# Tuning a nanobody against a helical DUF465 protein

The target was a DUF465 domain-containing protein from an unclassified *Aureimonas*, and this sequence may be one domain of it: MADQEQASLRLQAARLRQEHTDFDAAIDAMERMGCDRLQIQRMKKKKLAVKDRLQDVEDQIIPDISA

The starting binder was a nanobody (VHH): QVQLVESGGGLVQAGDSLRLSCAASGLISNIIFMGWFRQAPGREREFVASITLGGGAFYGTDSVKGRFAISRDNAKNTMYLQMNSLKPEDTAVYYCAAQVRLRGGGKEDYWGQGTQVTVSS

Predicted complex (target, then binder):
């Protein structure tokens, strides 16, 4: 059913938003605490990949236009 | 003010396990980040793992994620790092760290004194 597909996409998007937020917090801590710059760059690349996946999932979600 | 006290480090053999603890005290209601960092001699500091207020775990590398597990006991205000299948390359001083949100919207960083983990082959 299309409704089950949309619910699954919304759940997946919520999980990706949380993952992106977790990356932000970890990267900020790494920068403030003086971590290895190569590790920070790798983490930033992973964060961008999460953002790309989130955008792809959100593009498949049908907006609520009932108003 | 937040105080962080690490414990659980030691000397072990490759393949062994250790469980690190970080007990937080003081004005802990404003903690927005808790995590583990490590530093080996002659190496730059490395992020190991962090845990969110909701209990979500985040790891610095895939190698650590497959072997280490971070958890938090909110009743004791204690964060744990279970380290399994330890390797000589895990040898380091492990630091517990926390960030506190200040009323003005800024952040303040707190470190424990560190606990030594030494893994012999």
């Amino acid at each position: 059913m299309a409704d089950q597909e949309q619910a699954s996409l919304r759940l997946q998007a919520a999980r990706l938003r949380q993952e992106h937020t977790d990356f932000d917090a970890a990267i900020d801590a790494m920068e403030r605490m003086g971590c290895d710059r190569l590790q920070i760059q790798r983490m930033k690349k992973k964060k961008l990949a999460v953002k790309d996946r989130l955008q792809d999932v959100e593009d498949q979600i049908i907006p609520d236009i009932s108003a | 003010q937040v105080q962080l006290v690490e414990s659980g480090g030691g000397l072990v053999q490759a393949g062994d396990s250790l469980r690190l603890s970080c007990a937080a005290s003081g004005l802990i209601s404003n903690i927005i980040f808790m995590g583990w960092f490590r530093q080996a001699p002659g190496r730059e500091r490395e992020f190991v793992a962090s845990i969110t207020l909701g209990g979500g775990a985040f790891y610095g590398t895939d190698s650590v994620k497959g072997r280490f597990a971070i958890s938090r006991d909110n009743a004791k205000n204690t964060m744990y790092l279970q380290m399994n299948s330890l390797k000589p390359e895990d040898t380091a001083v492990y630091y517990c760290a926390a960030q506190v949100r200040l009323r003005g919207g800024g952040k303040e960083d707190y470190w424990g004194q560190g606990t030594q983990v030494t893994v012999s082959s």

Residues are numbered sequentially along each chain, not by an antibody scheme. The site on the target was mostly helical. It included a nonpolar patch (F23, A25, A26, A29, M30, M33 and M43), charged residues such as D22, D28 and R32, and a loop from G34 to D36.

The starting nanobody covered much of this surface with its framework residues F37, R45, F47 and W111. Among its binding loops, CDR1 placed F33 against the target's A29, CDR2 laid F58 near the target's D22 and F23, and CDR3 formed salt bridges from K107 to the target's D28 and from D109 to its R32.

All structures and outcomes here were computed from models of the interface, and none was measured. Each step altered the working design, meaning the best one so far, and was compared with it.

## Step 1: F to W at position 58

Substituting W for F at position 58, in CDR2, left predicted binding about the same. The phenylalanine had rested against the target's D22, F23, A26 and M43. Tryptophan stayed with D22 and F23, reached E19 and made a hydrogen bond to D22, as its ring NH allows. It gave up A26 and M43, however, and the binder's F47 also lost touch with A26. The gains and losses may have cancelled, and the substitution was not kept.

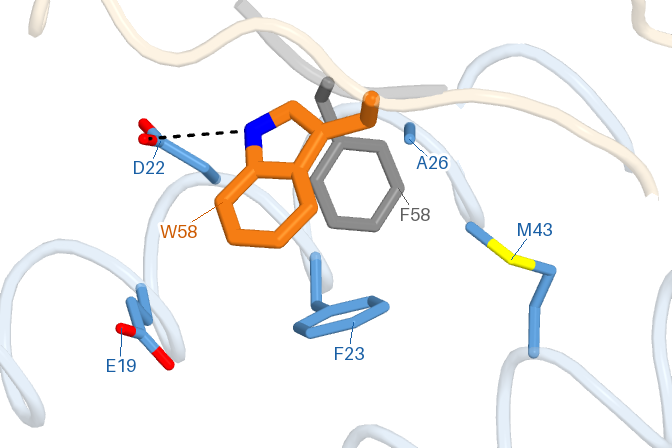
F to W at position 58 beside target E19, D22, F23, A26 and M43, with the old side chain in gray, the new one in orange and the target's residues in blue. Dashes in these pictures mark polar contacts in a single prediction; the description keeps to bonds found in a majority of the models.

## Step 2: A to I at position 57 and D to Y at position 109

Together, A to I at position 57 and D to Y at position 109 made a better predicted binder. Position 57, in CDR2, had no lasting contact with the target as either residue. In CDR3, D109 had formed a salt bridge with the target's R32 and touched M33, whereas tyrosine lay against R32 and hydrogen-bonded to D28. An aromatic ring can shelter the long arginine side chain while its hydroxyl reaches a nearby acid.

Elsewhere, the binder's F33 gained contact with A26 and its T52 hydrogen-bonded to D22, while F47, F58 and Q99 each lost some packing. This step alone could not divide the credit between the substitutions. Both entered the working design.

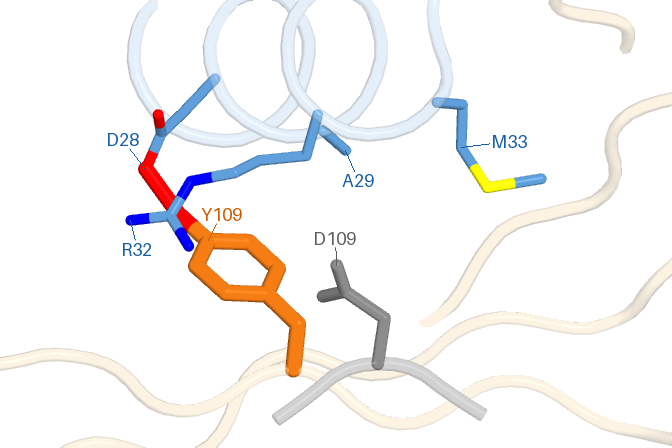
D to Y at position 109, with target D28, A29, R32 and M33.

## Step 3: L to S at position 53

Predicted binding hardly moved with L to S at position 53. Neither the leucine nor the small, polar serine made steady contact with the target, so this CDR2 position probably had little bearing on the interface. L53 stayed.

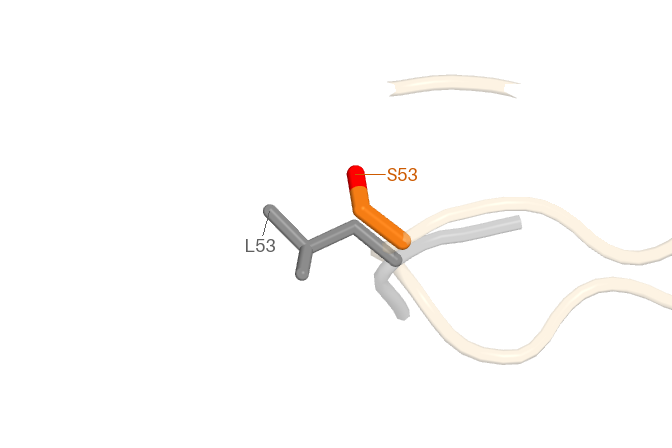
L to S at position 53, with no target residue near enough to draw.

## Step 4: E to Y at position 108

E to Y at position 108 gave neither a better nor a poorer predicted binder. Although it lay between K107 and Y109 in CDR3, this position did not engage the target as glutamate or as tyrosine. The new ring apparently had nothing to settle against, and E108 was retained.

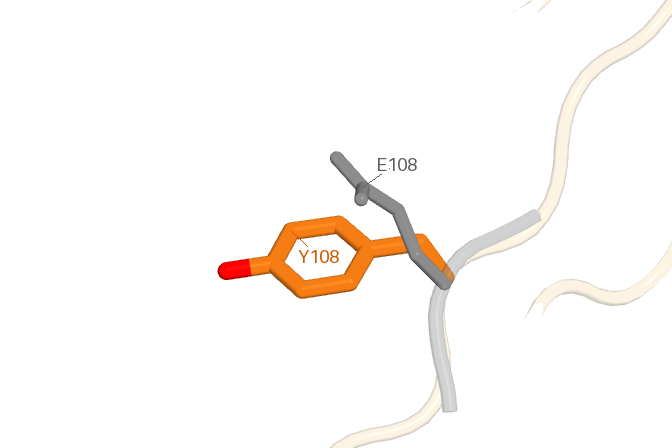
E to Y at position 108, with no target residue close enough to appear.

## Step 5: F to V at position 33

With F to V at position 33, the nanobody became a much poorer predicted binder. In the working design, this CDR1 phenylalanine spread across the target's A25, A26 and A29. Valine reached only A25, and the binder's Q99 lost a hydrogen bond to the A25 backbone.

Alanines leave a low, nonpolar stretch on a helix, which a broad ring can cover. Valine is also hydrophobic, but it was probably too short for that job. F33 remained.

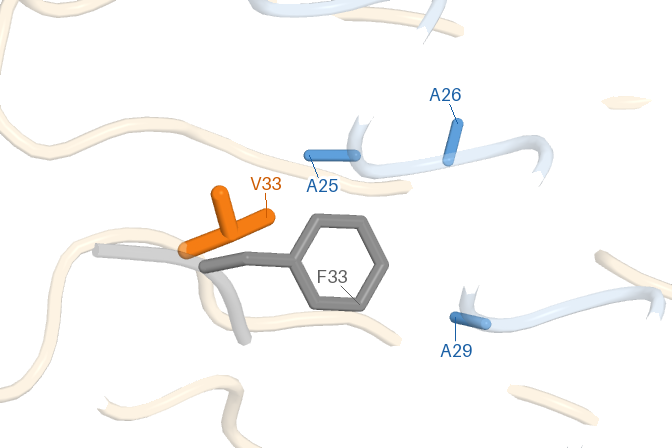
F to V at position 33, facing target A25, A26 and A29.

## Step 6: T to K at position 52

T to K at position 52, in CDR2, produced a comparable predicted binder. Threonine had touched the target's D22 and hydrogen-bonded to it. Lysine formed a salt bridge there and added hydrogen bonds to T21, including its backbone.

Extra polar contacts need not bring a net gain, because charged groups must shed water and a long side chain must give up flexibility. Those costs may have applied here, and the working design kept T52.

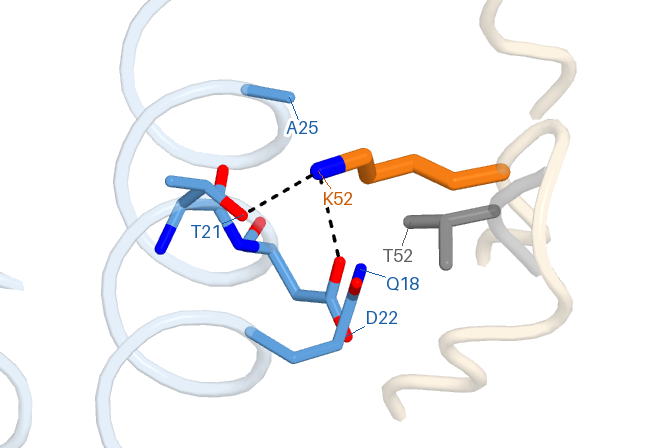
T to K at position 52, with target Q18, T21, D22 and A25.

## Step 7: T to K at position 52 and F to E at position 58

Pairing T to K at position 52 with F to E at position 58 also left predicted binding essentially level. The lysine again formed a salt bridge with the target's D22 and a hydrogen bond with T21. Glutamate still touched D22 and F23, but it brought a negative charge close to the acidic E19 and D22. The target's A26 lost its contact with position 58 and gained one with the binder's F47.

Lysine may have softened the expected repulsion, though glutamate was not tried alone. Neither substitution was carried forward.

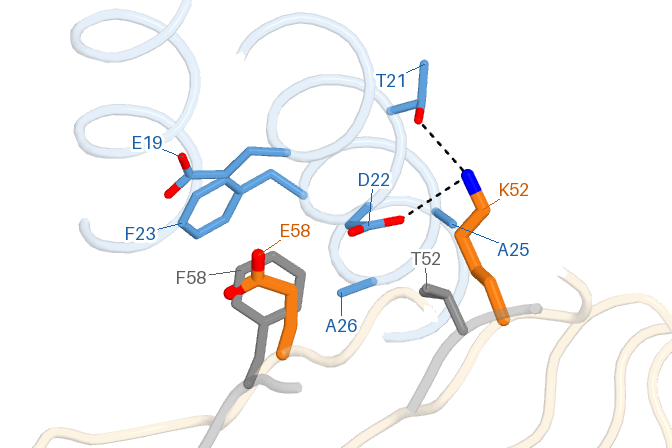
F to E at position 58 and T to K at position 52, with target E19, T21, D22, F23, A25 and A26.

## Step 8: F to A at position 58

F to A at position 58 made little difference to predicted binding. Where the ring had met the target's D22, F23 and A26, alanine only grazed F23. The binder's F47 picked up A26, which may have offset the loss. A ring can evidently touch several residues and still be dispensable in the model. The working design was unchanged.

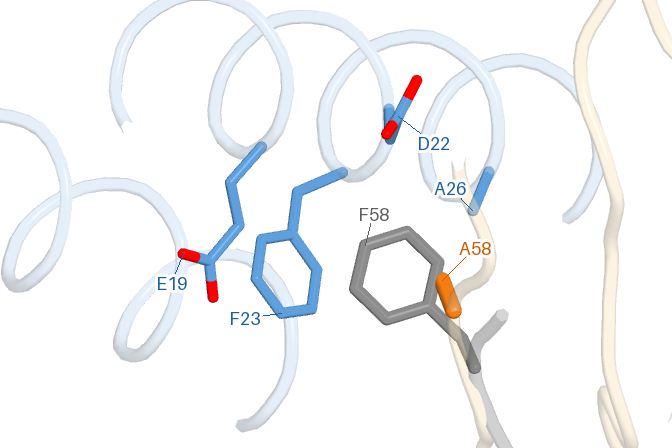
F to A at position 58, near target E19, D22, F23 and A26.

## Step 9: F to D at position 33 and G to L at position 56

A far poorer predicted binder resulted from F to D at position 33 combined with G to L at position 56. Beforehand, F33 had covered the target's A25, A26 and A29, and G56 in CDR2 had just brushed D22. Afterward, the nanobody could not be placed reliably on the target, so no new contacts could be read.

A charged aspartate is a poor match for a patch of alanines, and leucine may have crowded a spot that suited glycine. Either or both could have been responsible, and both were discarded.

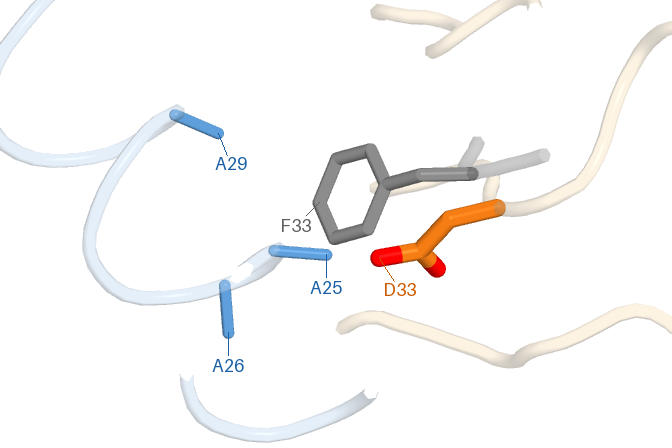
F to D at position 33, with target A25, A26 and A29.

## Step 10: F to P at position 33

The design with F to P at position 33 was a poorer predicted binder. Proline held no steady contact with the target, giving up the ring's coverage of A25, A26 and A29, and the binder's Q99 lost its hydrogen bond to the A25 backbone. Missing coverage was again a likely cause, although the contacts did not explain why proline cost less than valine. F33 was kept.

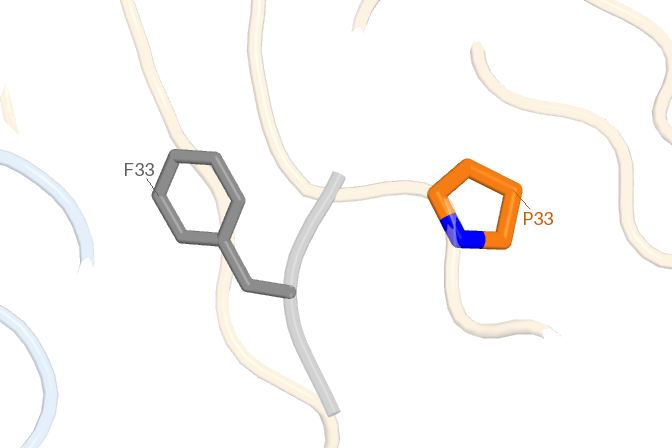
F to P at position 33, with the old binder overlaid on the new pose and no target residue near enough to draw.

## Step 11: S to H at position 50

S to H at position 50, in CDR2, yielded a poorer predicted binder. Serine had only skimmed the target's A26, while histidine pressed against it, and the hydrogen bond from the binder's Q99 to the A25 backbone disappeared. That bond had also gone in step 8 without harm, so it was unlikely to be the whole reason. A bulky, polar ring may have fitted badly in the space over A26. The substitution was dropped.

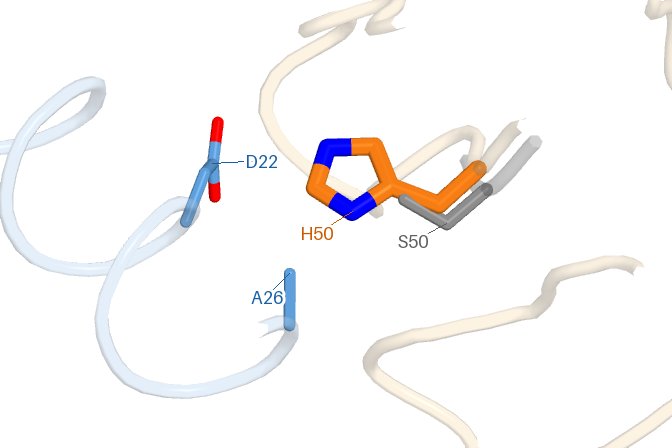
S to H at position 50, beside target D22 and A26.

## Step 12: T to R at position 52

After T to R at position 52, predicted binding stood roughly where it had been. Arginine replaced threonine's hydrogen bond to the target's D22 with a salt bridge and also lay along T21 and A25. The binder's F47 and F58 gained packing, and Q99 switched its hydrogen bond from A25 to D28. As with lysine, a charge pair seemed to offer no more than the short hydroxyl did, so T52 stayed.

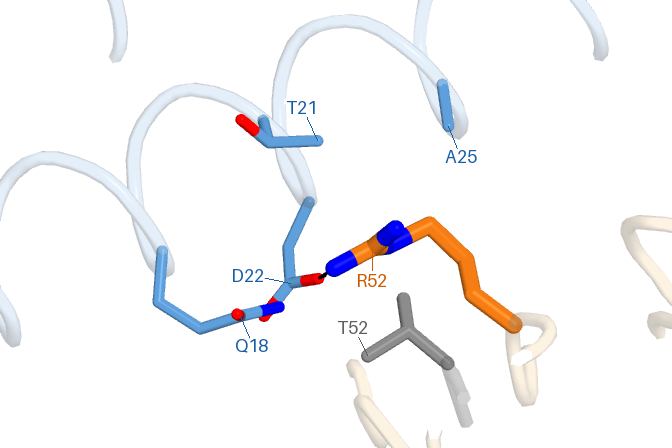
T to R at position 52, with target Q18, T21, D22 and A25.

## Step 13: F to H at position 33 and G to S at position 56

Making F to H at position 33 alongside G to S at position 56 gave a poorer predicted binder. Histidine kept the target's A25 and A26 but missed A29. Serine hydrogen-bonded to D22, which glycine had scarcely reached, and the binder's R45 lost its packing against C35.

A smaller, more polar ring covering less of the alanine patch would fit the other results at position 33, but the effect of serine could not be separated out. Neither was adopted.

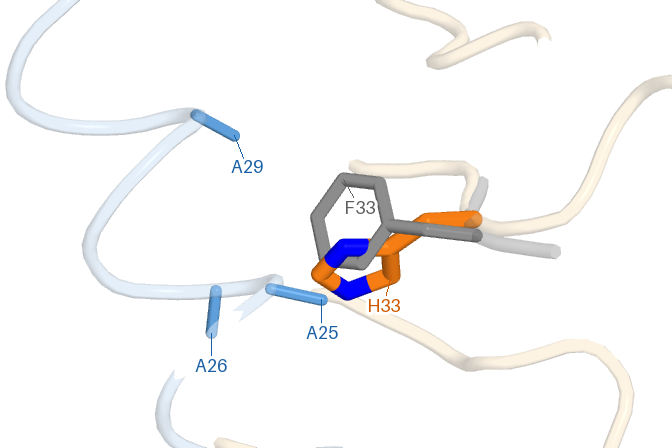
F to H at position 33, opposite target A25, A26 and A29.

## Step 14: F to H at position 58

F to H at position 58 was an even trade for predicted binding. Histidine preserved the contacts with the target's D22 and F23 and let go of A26. This position appeared to tolerate a smaller, polar ring, but with nothing gained the working design kept F58.

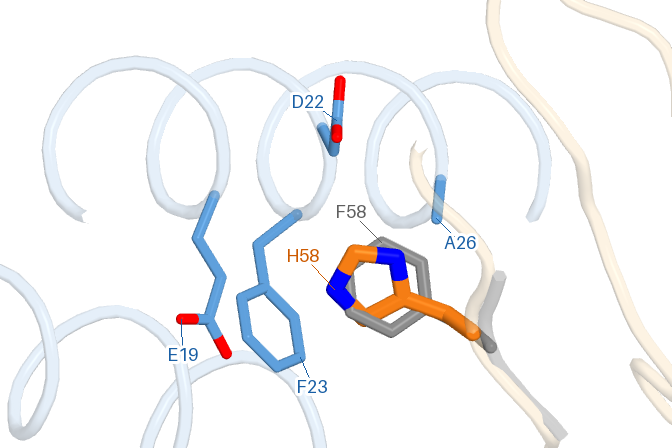
F to H at position 58, with target E19, D22, F23 and A26.

## Step 15: Q to T at position 99

Q to T at position 99, in CDR3, made the nanobody a better predicted binder. Glutamine had leaned on the target's A25 and hydrogen-bonded to its backbone, while threonine only lightly touched D28 and A29. The contacts alone did not explain the gain. A compact, branched side chain might have steadied the loop or eased crowding against the helix. T99 joined the working design.

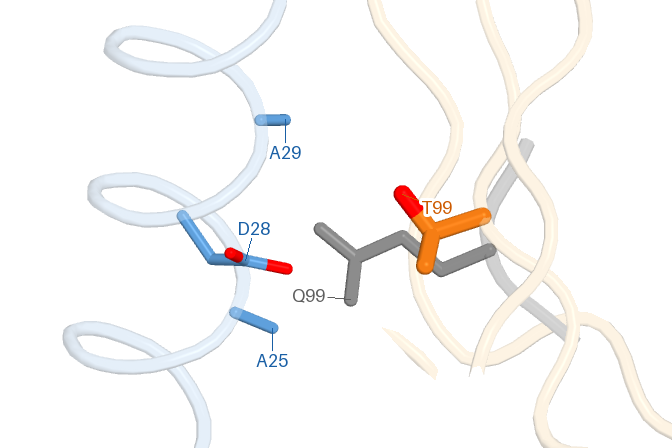
Q to T at position 99, near target A25, D28 and A29.

## Step 16: F to L at position 58

A better predicted binder came from F to L at position 58. In the design carrying T99, phenylalanine touched the target's D22, F23, A26 and M43. Leucine kept only D22 and F23, and the binder's F47 regained A26.

That F47 contact had also returned with alanine and glutamate, without benefit. Leucine may have combined room for F47 with good nonpolar packing against F23, though it was also the only replacement here tried alongside T99. L58 was carried forward.

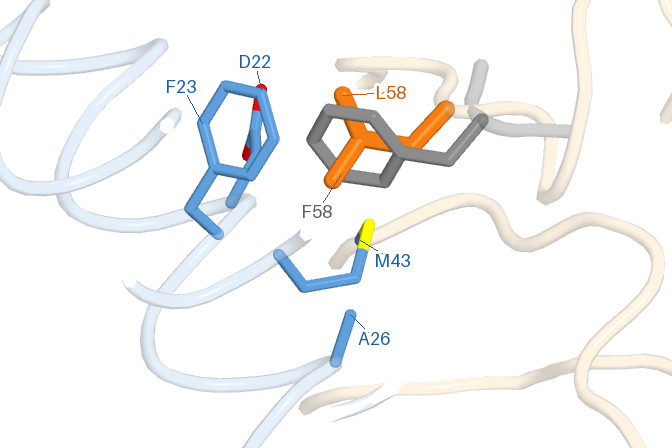
F to L at position 58, with target D22, F23, A26 and M43.

## Step 17: Y to D at position 109

Reverting Y to D at position 109 left a poorer predicted binder. Tyrosine had rested against the target's D28 and R32 and hydrogen-bonded to D28. Aspartate restored the salt bridge with R32 and the contact with M33, and a further salt bridge appeared between the binder's D62 and the target's K46. However, the binder's K107 now sat near the like-charged R32, and F37 and R45 lost packing on A29 and M33, respectively.

Because I57 remained in place, this comparison isolated position 109 and suggested that tyrosine had contributed to the gain in step 2. Y109 was retained.

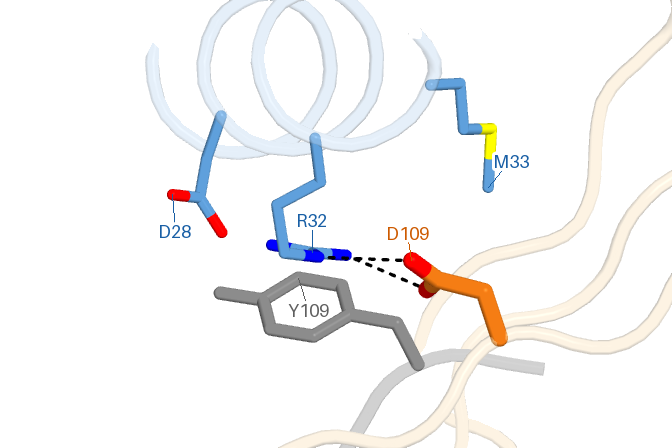
Y to D at position 109, with target D28, R32 and M33.

## The final design

The best design overall was the one from step 16: QVQLVESGGGLVQAGDSLRLSCAASGLISNIIFMGWFRQAPGREREFVASITLGGGILYGTDSVKGRFAISRDNAKNTMYLQMNSLKPEDTAVYYCAATVRLRGGGKEYYWGQGTQVTVSS

It carried A to I at position 57, F to L at position 58, Q to T at position 99 and D to Y at position 109. It was a far better predicted binder than the starting nanobody, and its interface was modelled with confidence.

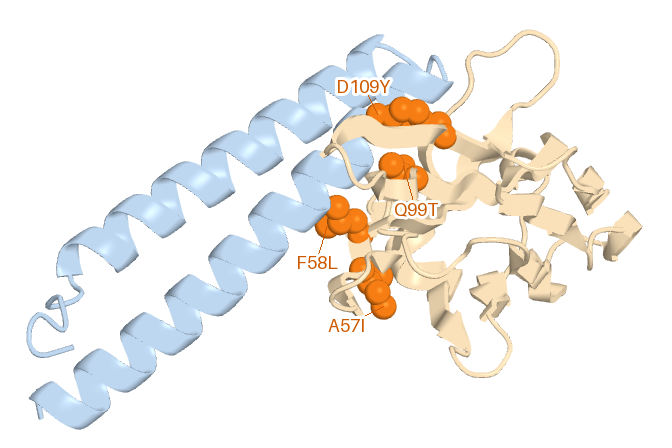
The whole final complex, with the target in pale blue, the binder in pale orange and the side chains that differ from the start as orange spheres.

## What this target wants from a binder

The predictions favored broad, nonpolar coverage of the target's helical face. The clearest need was phenylalanine at binder position 33, over the target's A25, A26 and A29. Every design with a smaller, more polar or charged residue there fared worse. The framework's F37, F47 and W111 covered the neighboring methionine-rich surface, and R45 made a backbone hydrogen bond with the target's D36, although these positions were never varied.

Around that core, the models preferred tyrosine to aspartate at binder position 109, where it spanned the target's D28 and R32 while K107 paired with D28. They favored a compact threonine at position 99 and leucine at the otherwise tolerant position 58, against the target's D22 and F23. At position 52, threonine was enough to engage D22. The value of I57 was never established on its own.

The predictions argued against losing the ring at position 33 or putting a bulky histidine at position 50. They gave no reward for the substitutions at positions 53 and 108, which stayed clear of the target, or for adding salt bridges at position 52.